Scientist: What surface of the target does the binder cover?

Colleague: A patch of loops and helices on YtxJ, a bacillithiol system redox-active protein from Crocinitomicaceae, where hydrophobic side chains lie beside serines, histidines and arginines. The structures and binding effects we discuss may be plausible, but all are computed, not measured.

Scientist: The binder is a nanobody, numbered sequentially rather than by an antibody scheme.

The target is: MGLFSYGKSNSKKLDWIEISSIEELDQAIEKSMDEPSIFFKHSTRCSISSMALNRFESDWGEDCQGNLYFIDLIKNRDVSNALADKANVHHQSPQVIVLKSKERVFNASHSAISATEIFEKIN

The starting nanobody is: QVQLQESGGGLVQPGGSLRLSCAASGSISSIVNMGWYRQAPGKQREPVAISFSDGSIEYAEPVKGRFTISRDNAQNKVYLQMNSLKPEDTAVYYCWLHDIEIDDESWGQGTQVTVSS

Co-folded model of the target and the binder:
Amino acid sequence: MGLFSYGKSNSKKLDWIEISSIEELDQAIEKSMDEPSIFFKHSTRCSISSMALNRFESDWGEDCQGNLYFIDLIKNRDVSNALADKANVHHQSPQVIVLKSKERVFNASHSAISATEIFEKIN
Amino acid sequence: QVQLQESGGGLVQPGGSLRLSCAASGSISSIVNMGWYRQAPGKQREPVAISFSDGSIEYAEPVKGRFTISRDNAQNKVYLQMNSLKPEDTAVYYCWLHDIEIDDESWGQGTQVTVSS
């Protein structure tokens, strides 16, 4: 299914942990030693980013493990750039990056963002 | 300050073809997404086709196989080839640009496409 298939679906609020500083980013990376850290980079000014977020939230299962981190690309561009550098991935918007034990195990942008694929990578 | 200029809309019979063009000018970052949205009477504006900066392309389900997006990065142009047009494709088509470096959207004024006998 393409990204546009979920643009109007009901989404549910997940327990997002907002990252707003480099220190908080480093803490979230360190936490990936205990359980997966899933970083969702979202733009509040982009309709594509909103569609990707809605689909992710609709597809994220209650049995999925890991800490969900949210990075606001408008407010916290420095955090977004630091994550791109630390994870060795080119910035995209929207983008998901998944770390396990500080190593990148998955990244995707736009329509490739899939809660199902992330679930497979962390379980 | 990005300006988007659409052209190529018009009236066409069902089964016909149109090619939309959009030129972007102004202060454009090196990394942008470009594409087309449409708004039919009484409906919300919806994405039709998007060419992402990483080379990936996404189409709305109703237009897959009939519409083709392409872009010319050197000239900052994006095109939409619309084949096998149906009355339900009737809408104002808007050029769209998303500058991912500043994370801002820009919109054209729109071009009318009417598919009718």

How do they meet?

Colleague: The nanobody's framework and CDR2 cover the target's Phe4, Ile48 and Met51, while CDR3 reaches its Ser43, Cys46, Ser47 and Ser93. Every substitution is in the nanobody, and each design is compared with the working design, the best so far.

Scientist: Take glutamate 58 to aspartate in CDR2, with isoleucine 100 to proline in CDR3. Glu58 packs on the target's Phe4 and hydrogen-bonds to its Ser111 and Leu3 backbone, while Ile100 rests against its Ser93.

Colleague: Predicted affinity falls, and no reliable pose emerges. Aspartate may be too short, or proline may distort CDR3.

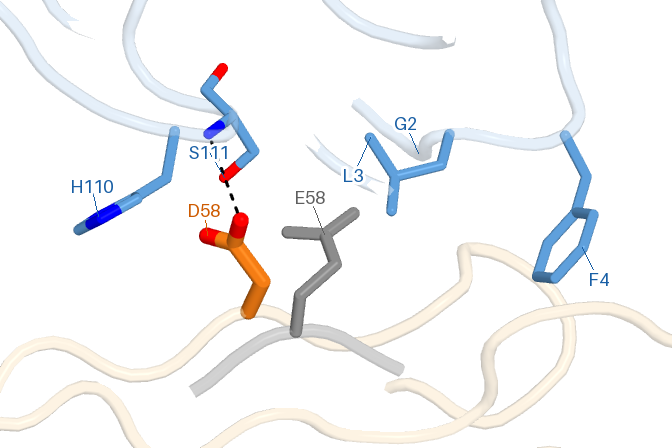
Glutamate 58 to aspartate near Leu3, Phe4 and Ser111, with the old side chain gray, the new one orange and target residues blue. Throughout, dashed lines are the polar contacts of just the one model drawn; the discussion ignores those that don't recur across predictions.

Scientist: What about tyrosine 59 to arginine in CDR2, with aspartate 103 to arginine in CDR3? Tyr59 grazes the target's Phe4. Asp103 hydrogen-bonds to its Ser43 and Ser93 and touches Leu73.

Colleague: The pair is predicted to diminish binding, and its placement is uncertain. Arginine at 103 probably cannot replace an acid that accepts hydrogen bonds from serines.

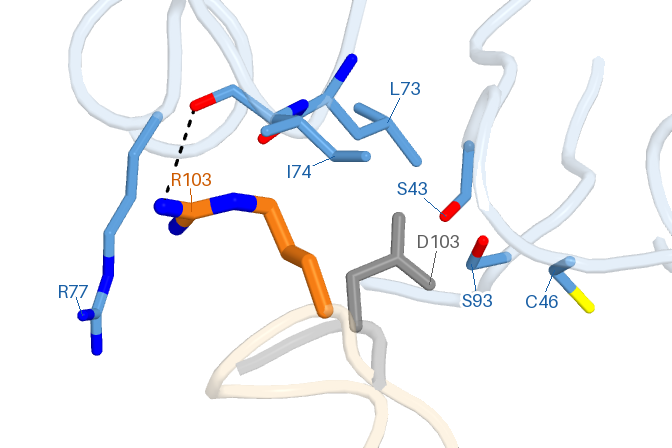
Aspartate 103 to arginine near the target's Ser43, Leu73 and Ser93.

Scientist: And serine 53 to tyrosine? This CDR2 serine only brushes the target's Gln92.

Colleague: That is a poorer predicted binder, with no dependable pose. Perhaps the ring lacks room.

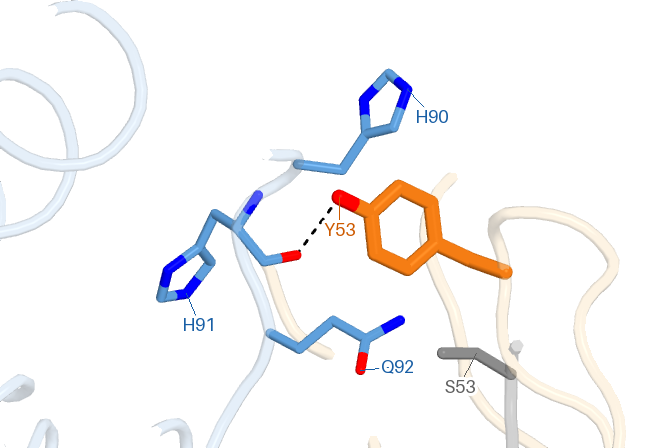
Serine 53 to tyrosine near the target's His90, His91 and Gln92.

Scientist: Consider serine 56 to arginine in CDR2, with aspartate 103 to glutamate. Ser56 just reaches the target's His110, and Asp103 bridges its Ser43 and Ser93.

Colleague: Predicted affinity rises, making this the working design. Arg56 hydrogen-bonds to the target's Ser109, while Glu103 keeps both serine bonds and also reaches Ile74. The pose shifts, so the nanobody's Asn33 bonds to the target's Gln92, but framework Pro47 leaves Phe4 and Met51. Longer reach may help at either position.

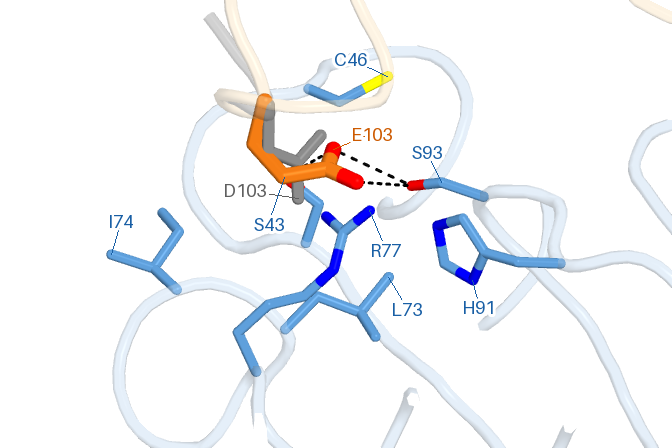
Aspartate 103 to glutamate near the target's Ser43, Leu73, Ile74 and Ser93.

Scientist: In CDR3, take isoleucine 102 to glutamate and glutamate 105 to methionine. The Ile102 backbone bonds to the target's Arg45. Glu105 lies against its Cys46 and hydrogen-bonds to the side chain and backbone of Ser47.

Colleague: The predicted effect is strongly negative, leaving the pose unresolved. Methionine cannot reproduce those carboxylate bonds, a likely cost, though Glu102 may contribute.

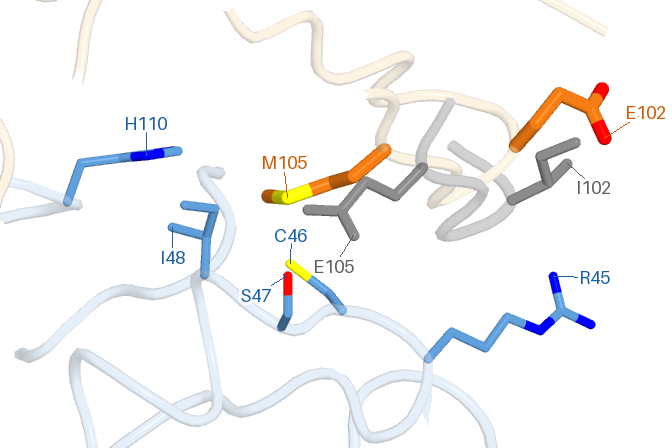
Glutamate 105 to methionine and isoleucine 102 to glutamate near the target's Arg45, Cys46 and Ser47.

Scientist: How about arginine 56 to glycine with glutamate 103 to tyrosine? Arg56 bonds to the target's Ser109, and Glu103 to its Ser43 and Ser93.

Colleague: Predicted affinity falls sharply, and the nanobody cannot be placed with confidence. Glycine has no side chain to offer, and tyrosine presumably suits the serines less well than an acid.

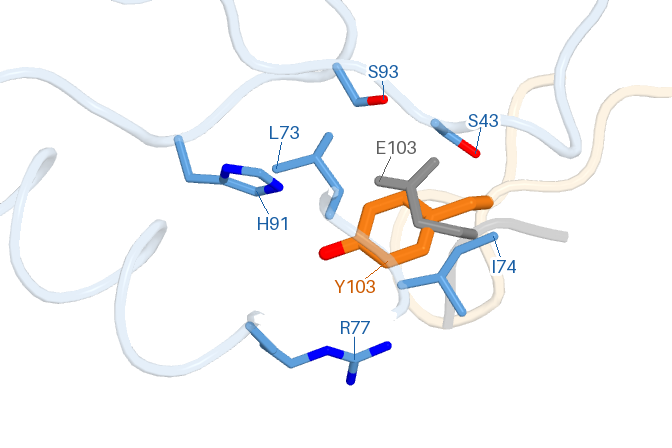
Glutamate 103 to tyrosine near the target's Ser43, Leu73, Ile74 and Ser93.

Scientist: Histidine 98 to tyrosine? In CDR3, His98 sits against the target's Cys46 and Ser93 and bonds to the Ser93 backbone.

Colleague: Here it is predicted to be deleterious, with no trustworthy pose. The larger ring may not fit this arrangement of the interface.

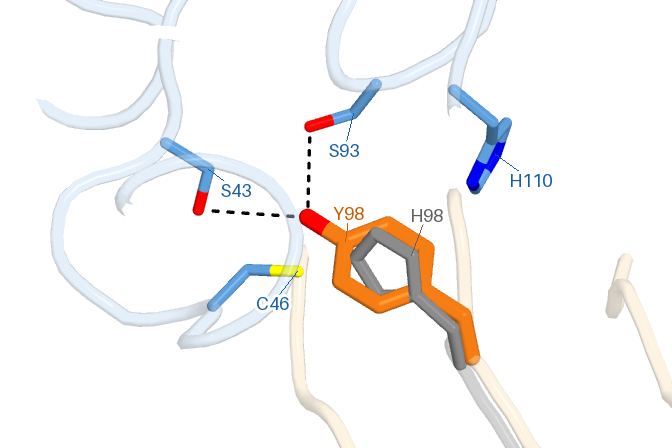
Histidine 98 to tyrosine near the target's Ser43, Cys46 and Ser93.

Scientist: Also in CDR3, aspartate 104 to isoleucine with glutamate 105 to lysine? Asp104 has no consistent partner, while Glu105 holds the target's Ser47.

Colleague: This is a far poorer predicted binder, and its pose is unclear. Lysine cannot accept the Ser47 bonds and brings positive charge near the target's Arg45, which could explain it.

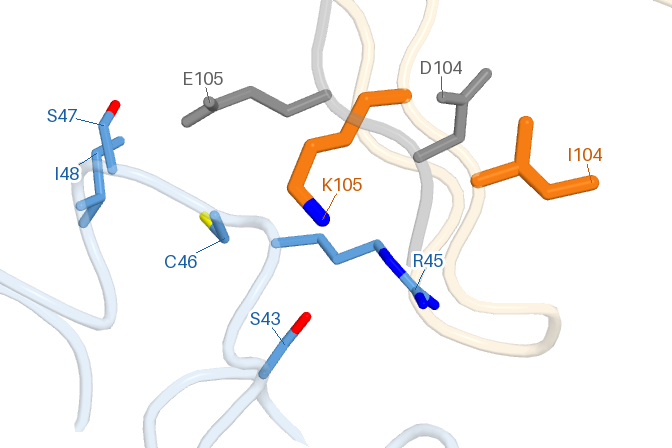
Glutamate 105 to lysine and aspartate 104 to isoleucine near the target's Arg45 and Ser47.

Scientist: In CDR1, consider isoleucine 31 to glutamate and asparagine 33 to proline. Ile31 makes no lasting contact, and Asn33 hydrogen-bonds to the target's Gln92.

Colleague: Together they are predicted to boost binding greatly, and both enter the working design. Glu31 bonds to the target's His90 and Gln92, and Pro33 nestles against its His110. The pose shifts again: the nanobody's Pro47 regains Phe4 and Met51, and its Tyr37 bonds to the target's Ser47, though Arg56 loses Ser109. The gain may come from engaging CDR1 and the framework together, but neither substitution can be credited alone.

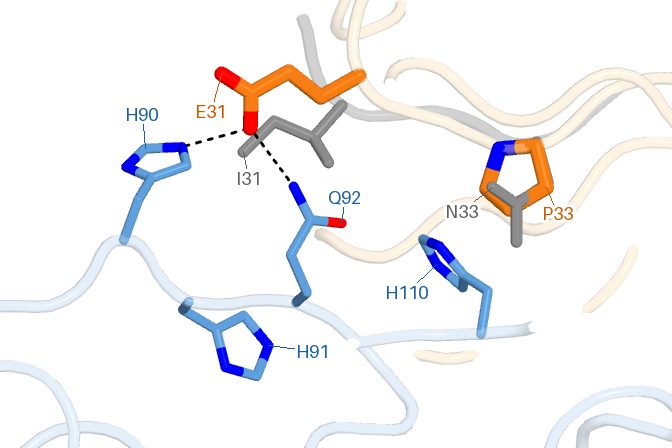
Asparagine 33 to proline and isoleucine 31 to glutamate near the target's His90, Gln92 and His110, with the old binder laid onto the new pose.

Scientist: Isoleucine 100 to leucine? The Ile100 backbone now bonds to the target's Arg77.

Colleague: That is predicted to be neutral, so isoleucine stays. Leu100 touches the target's Ser93, and the nanobody's Asp104 meets Arg45. Similar hydrophobic side chains seem interchangeable here.

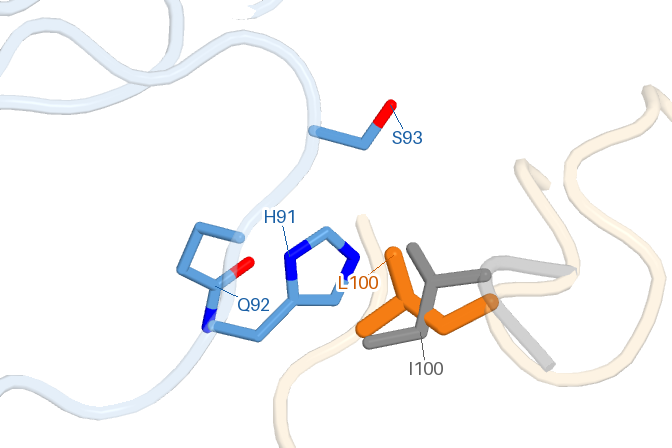
Isoleucine 100 to leucine near the target's His91, Gln92 and Ser93.

Scientist: What of arginine 56 to leucine with histidine 98 to glutamine? Arg56 leans on the target's Ala112, and His98 on its Cys46 and Ser93.

Colleague: The predicted effect is negative. Leu56 still meets Ala112, and Gln98 keeps Cys46 and the bond to the Ser93 backbone, but no longer packs against Ser93. Losing the ring may matter, though the contacts change little.

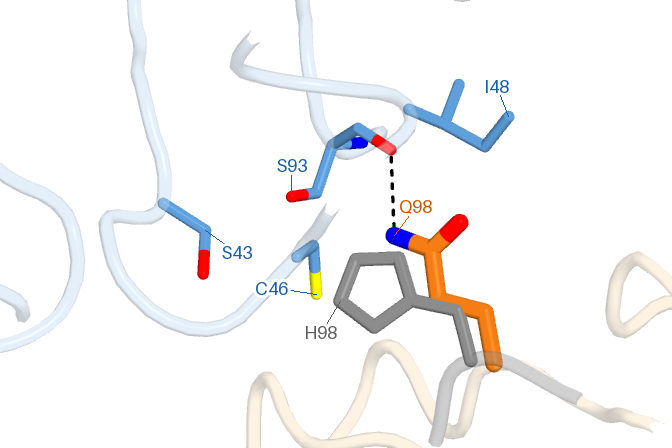
Histidine 98 to glutamine near the target's Cys46 and Ser93.

Scientist: And glutamate 58 to valine alone? Glu58 currently lies across the target's Leu3, Phe4 and Ser111.

Colleague: Predicted affinity falls steeply, with no convincing pose. Despite the hydrophobic neighbours, the site apparently needs glutamate's length or polar tip.

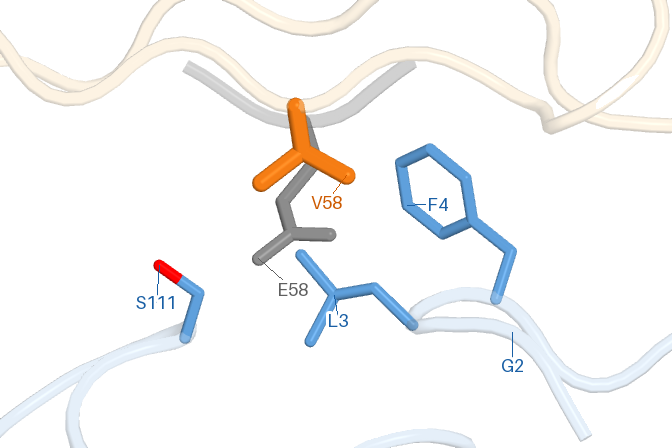
Glutamate 58 to valine near the target's Leu3, Phe4 and Ser111.

Scientist: Take glutamate 31 to threonine with tryptophan 96 to serine. Glu31 bonds to the target's His90 and Gln92, and Trp96 in CDR3 covers its Ile48.

Colleague: These are predicted to diminish binding. Thr31 only skims Gln92, and Ser96 has no stable contact. The nanobody's Pro33 picks up Ile48 and its Gln44 bonds to the target's Lys8, evidently without compensating. Both replacements seem too short.

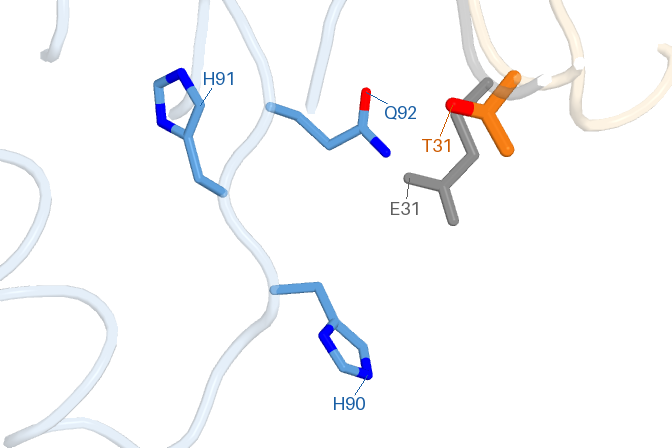
Glutamate 31 to threonine near the target's His90 and Gln92.

Scientist: Phenylalanine 52 to methionine, with isoleucine 102 to leucine? Phe52 in CDR2 packs against the target's Ile48, His110 and Ser111, while Ile102 grazes its Arg45.

Colleague: The combination is predicted to be strongly deleterious. Met52 retains only His110, and Leu102 lightly touches Arg77. A flexible chain probably fills this space less well than a flat ring.

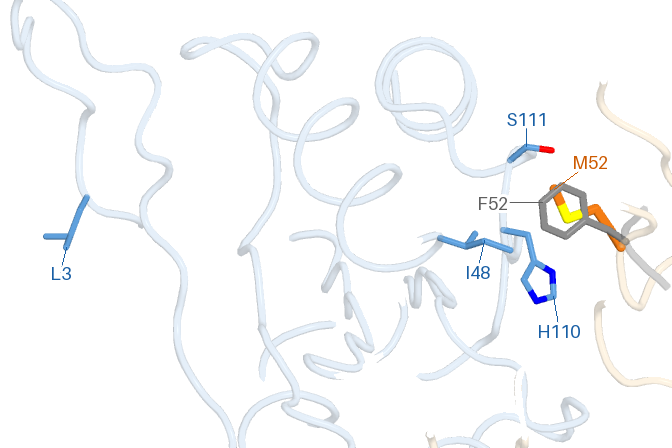
Phenylalanine 52 to methionine near the target's Ile48, His110 and Ser111.

Scientist: And phenylalanine 52 to alanine with tyrosine 59 to arginine? Phe52 has those same partners, and Tyr59 brushes the target's Phe4.

Colleague: That makes a much poorer predicted binder. Ala52 scarcely reaches the target's Gln92 and His110, and Arg59 finds no steady partner. The pose shifts, pulling the nanobody's Pro47 off Phe4 and Met51. The ring may help seat the framework, although position 59 also changes.

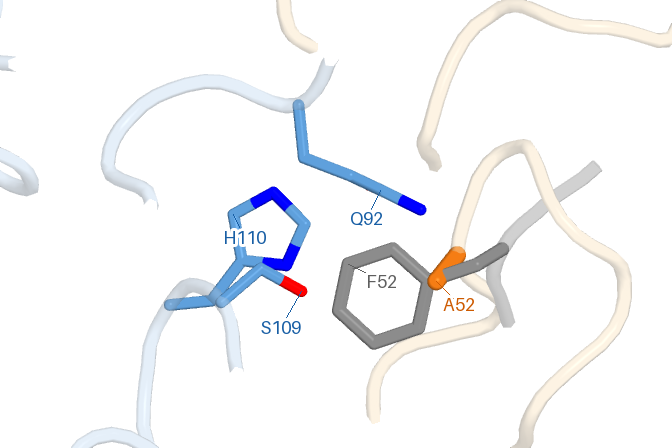
Phenylalanine 52 to alanine near the target's Gln92, Ser109 and His110, with the old binder laid onto the new pose.

Scientist: Glutamate 105 to valine by itself? Glu105 rests on the target's Arg45 and Cys46 and bonds to its Ser47.

Colleague: Predicted affinity falls drastically, and the pose becomes unreliable. This isolates position 105 and, consistent with the methionine and lysine designs, suggests that its carboxylate is an anchor.

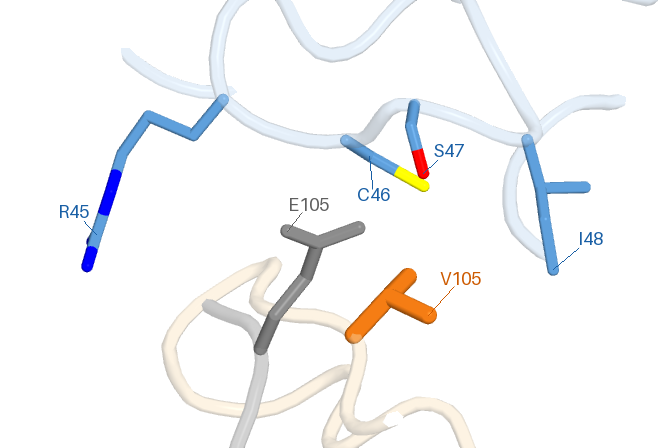
Glutamate 105 to valine near the target's Arg45, Cys46 and Ser47.

Scientist: What about serine 53 to tyrosine with glutamate 58 to asparagine? Ser53 skims the target's Gln92, and Glu58 spans its Leu3, Phe4 and Ser111.

Colleague: The predicted effect is severely negative, with placement in doubt. Tyr53 is already unfavorable alone in the starting design, and asparagine, like aspartate and valine, may lack reach at 58.

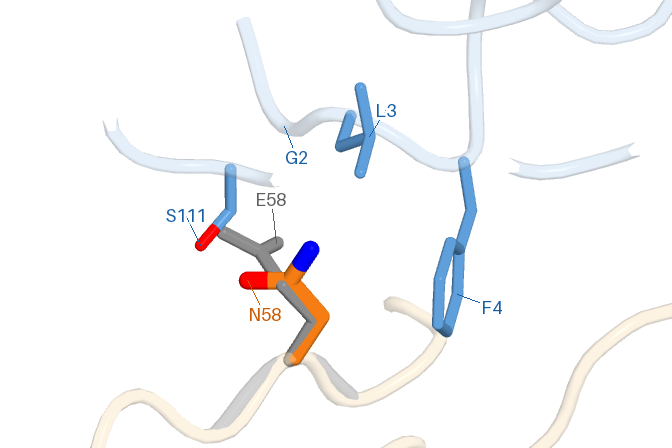
Glutamate 58 to asparagine near the target's Leu3, Phe4 and Ser111, with the variant laid onto the earlier design's pose.

Scientist: Consider histidine 98 to tyrosine in the current working design. His98 still touches the target's Cys46 and Ser93 and bonds to the Ser93 backbone.

Colleague: Now it is predicted to be beneficial, and it is carried forward. Tyr98 packs against both residues and hydrogen-bonds to the target's Ser43, while the nanobody's Ile100 trades its Arg77 bond for contact with His91 and Gln92. Only Glu31 and Pro33 distinguish this from the earlier Tyr98 design, so their altered pose probably accommodates the ring.

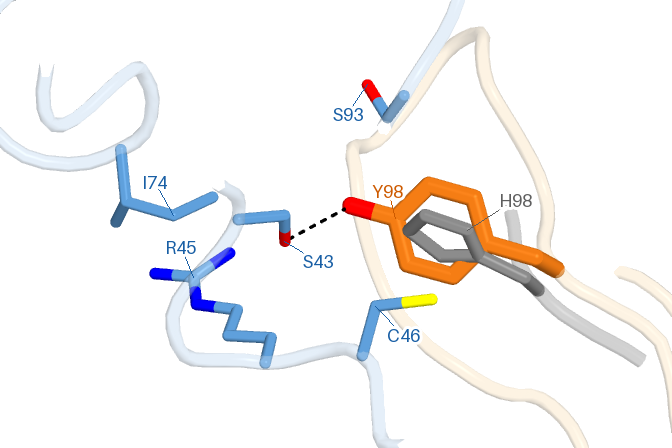
Histidine 98 to tyrosine near the target's Ser43, Cys46 and Ser93.

Scientist: And glutamate 31 to serine with glutamate 103 to tryptophan? Glu31 now only grazes the target's Gln92. Glu103 bonds to its His91 and Ser93, reaches Arg45 through its own backbone, and lies against Leu73, Ile74 and Arg77.

Colleague: They are predicted to diminish binding greatly. Ser31 has no regular contact, and Trp103 packs against Leu73, Arg77 and His91 without the hydrogen bonds. As with arginine and tyrosine, bulk seems a poor replacement for the acid.

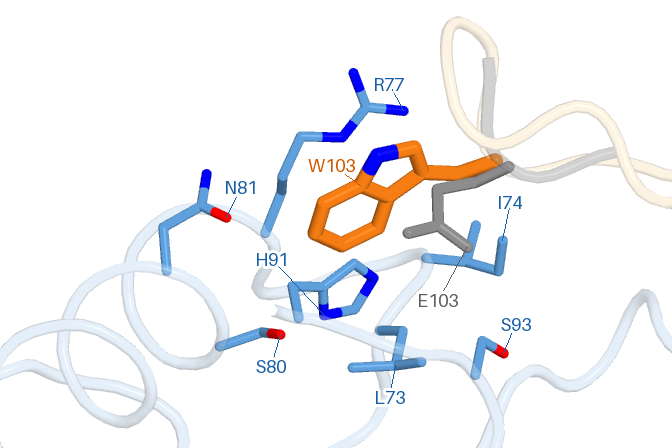
Glutamate 103 to tryptophan near the target's Leu73, Arg77, His91 and Ser93.

Scientist: Which design is best overall?

Colleague: The one carrying Glu31, Pro33, Arg56, Tyr98 and Glu103. It is a far better predicted binder than the start, with a confidently modelled interface.

Its sequence is: QVQLQESGGGLVQPGGSLRLSCAASGSISSEVPMGWYRQAPGKQREPVAISFSDGRIEYAEPVKGRFTISRDNAQNKVYLQMNSLKPEDTAVYYCWLYDIEIEDESWGQGTQVTVSS

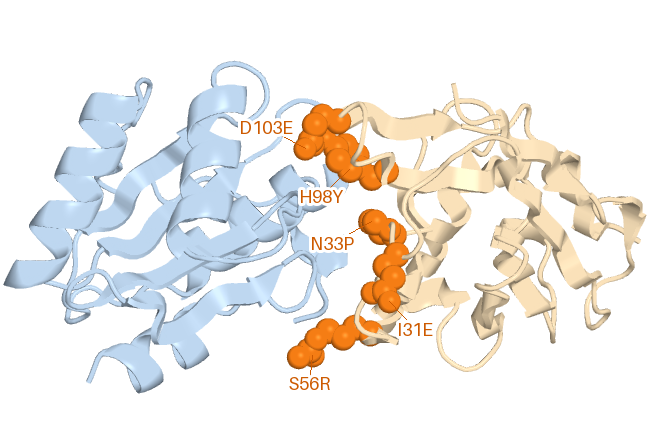
The final complex, with the target pale blue, the binder pale orange and side chains that differ from the start as orange spheres.

Scientist: So what does this target want from a binder?

Colleague: The predictions favor glutamates at nanobody positions 105, facing the target's Ser47; 103, facing its His91 and Ser93; and 58, across its Leu3, Phe4 and Ser111. They favor hydrophobic cover for the target's Phe4, Ile48 and Met51 from Pro47, Ile50, Phe52 and Trp96. The nanobody's Glu31 and Pro33 are favored as a pair, and Tyr98 only in their company. Position 100 accepts isoleucine or leucine, while Arg56's own contribution remains uncertain.

They disfavor shortening Glu58, removing the acid at 105 or placing tyrosine at 53. Designs that replace the acid at 103 or the rings at 52 and 96 also fare poorly in the predictions, though always alongside another substitution.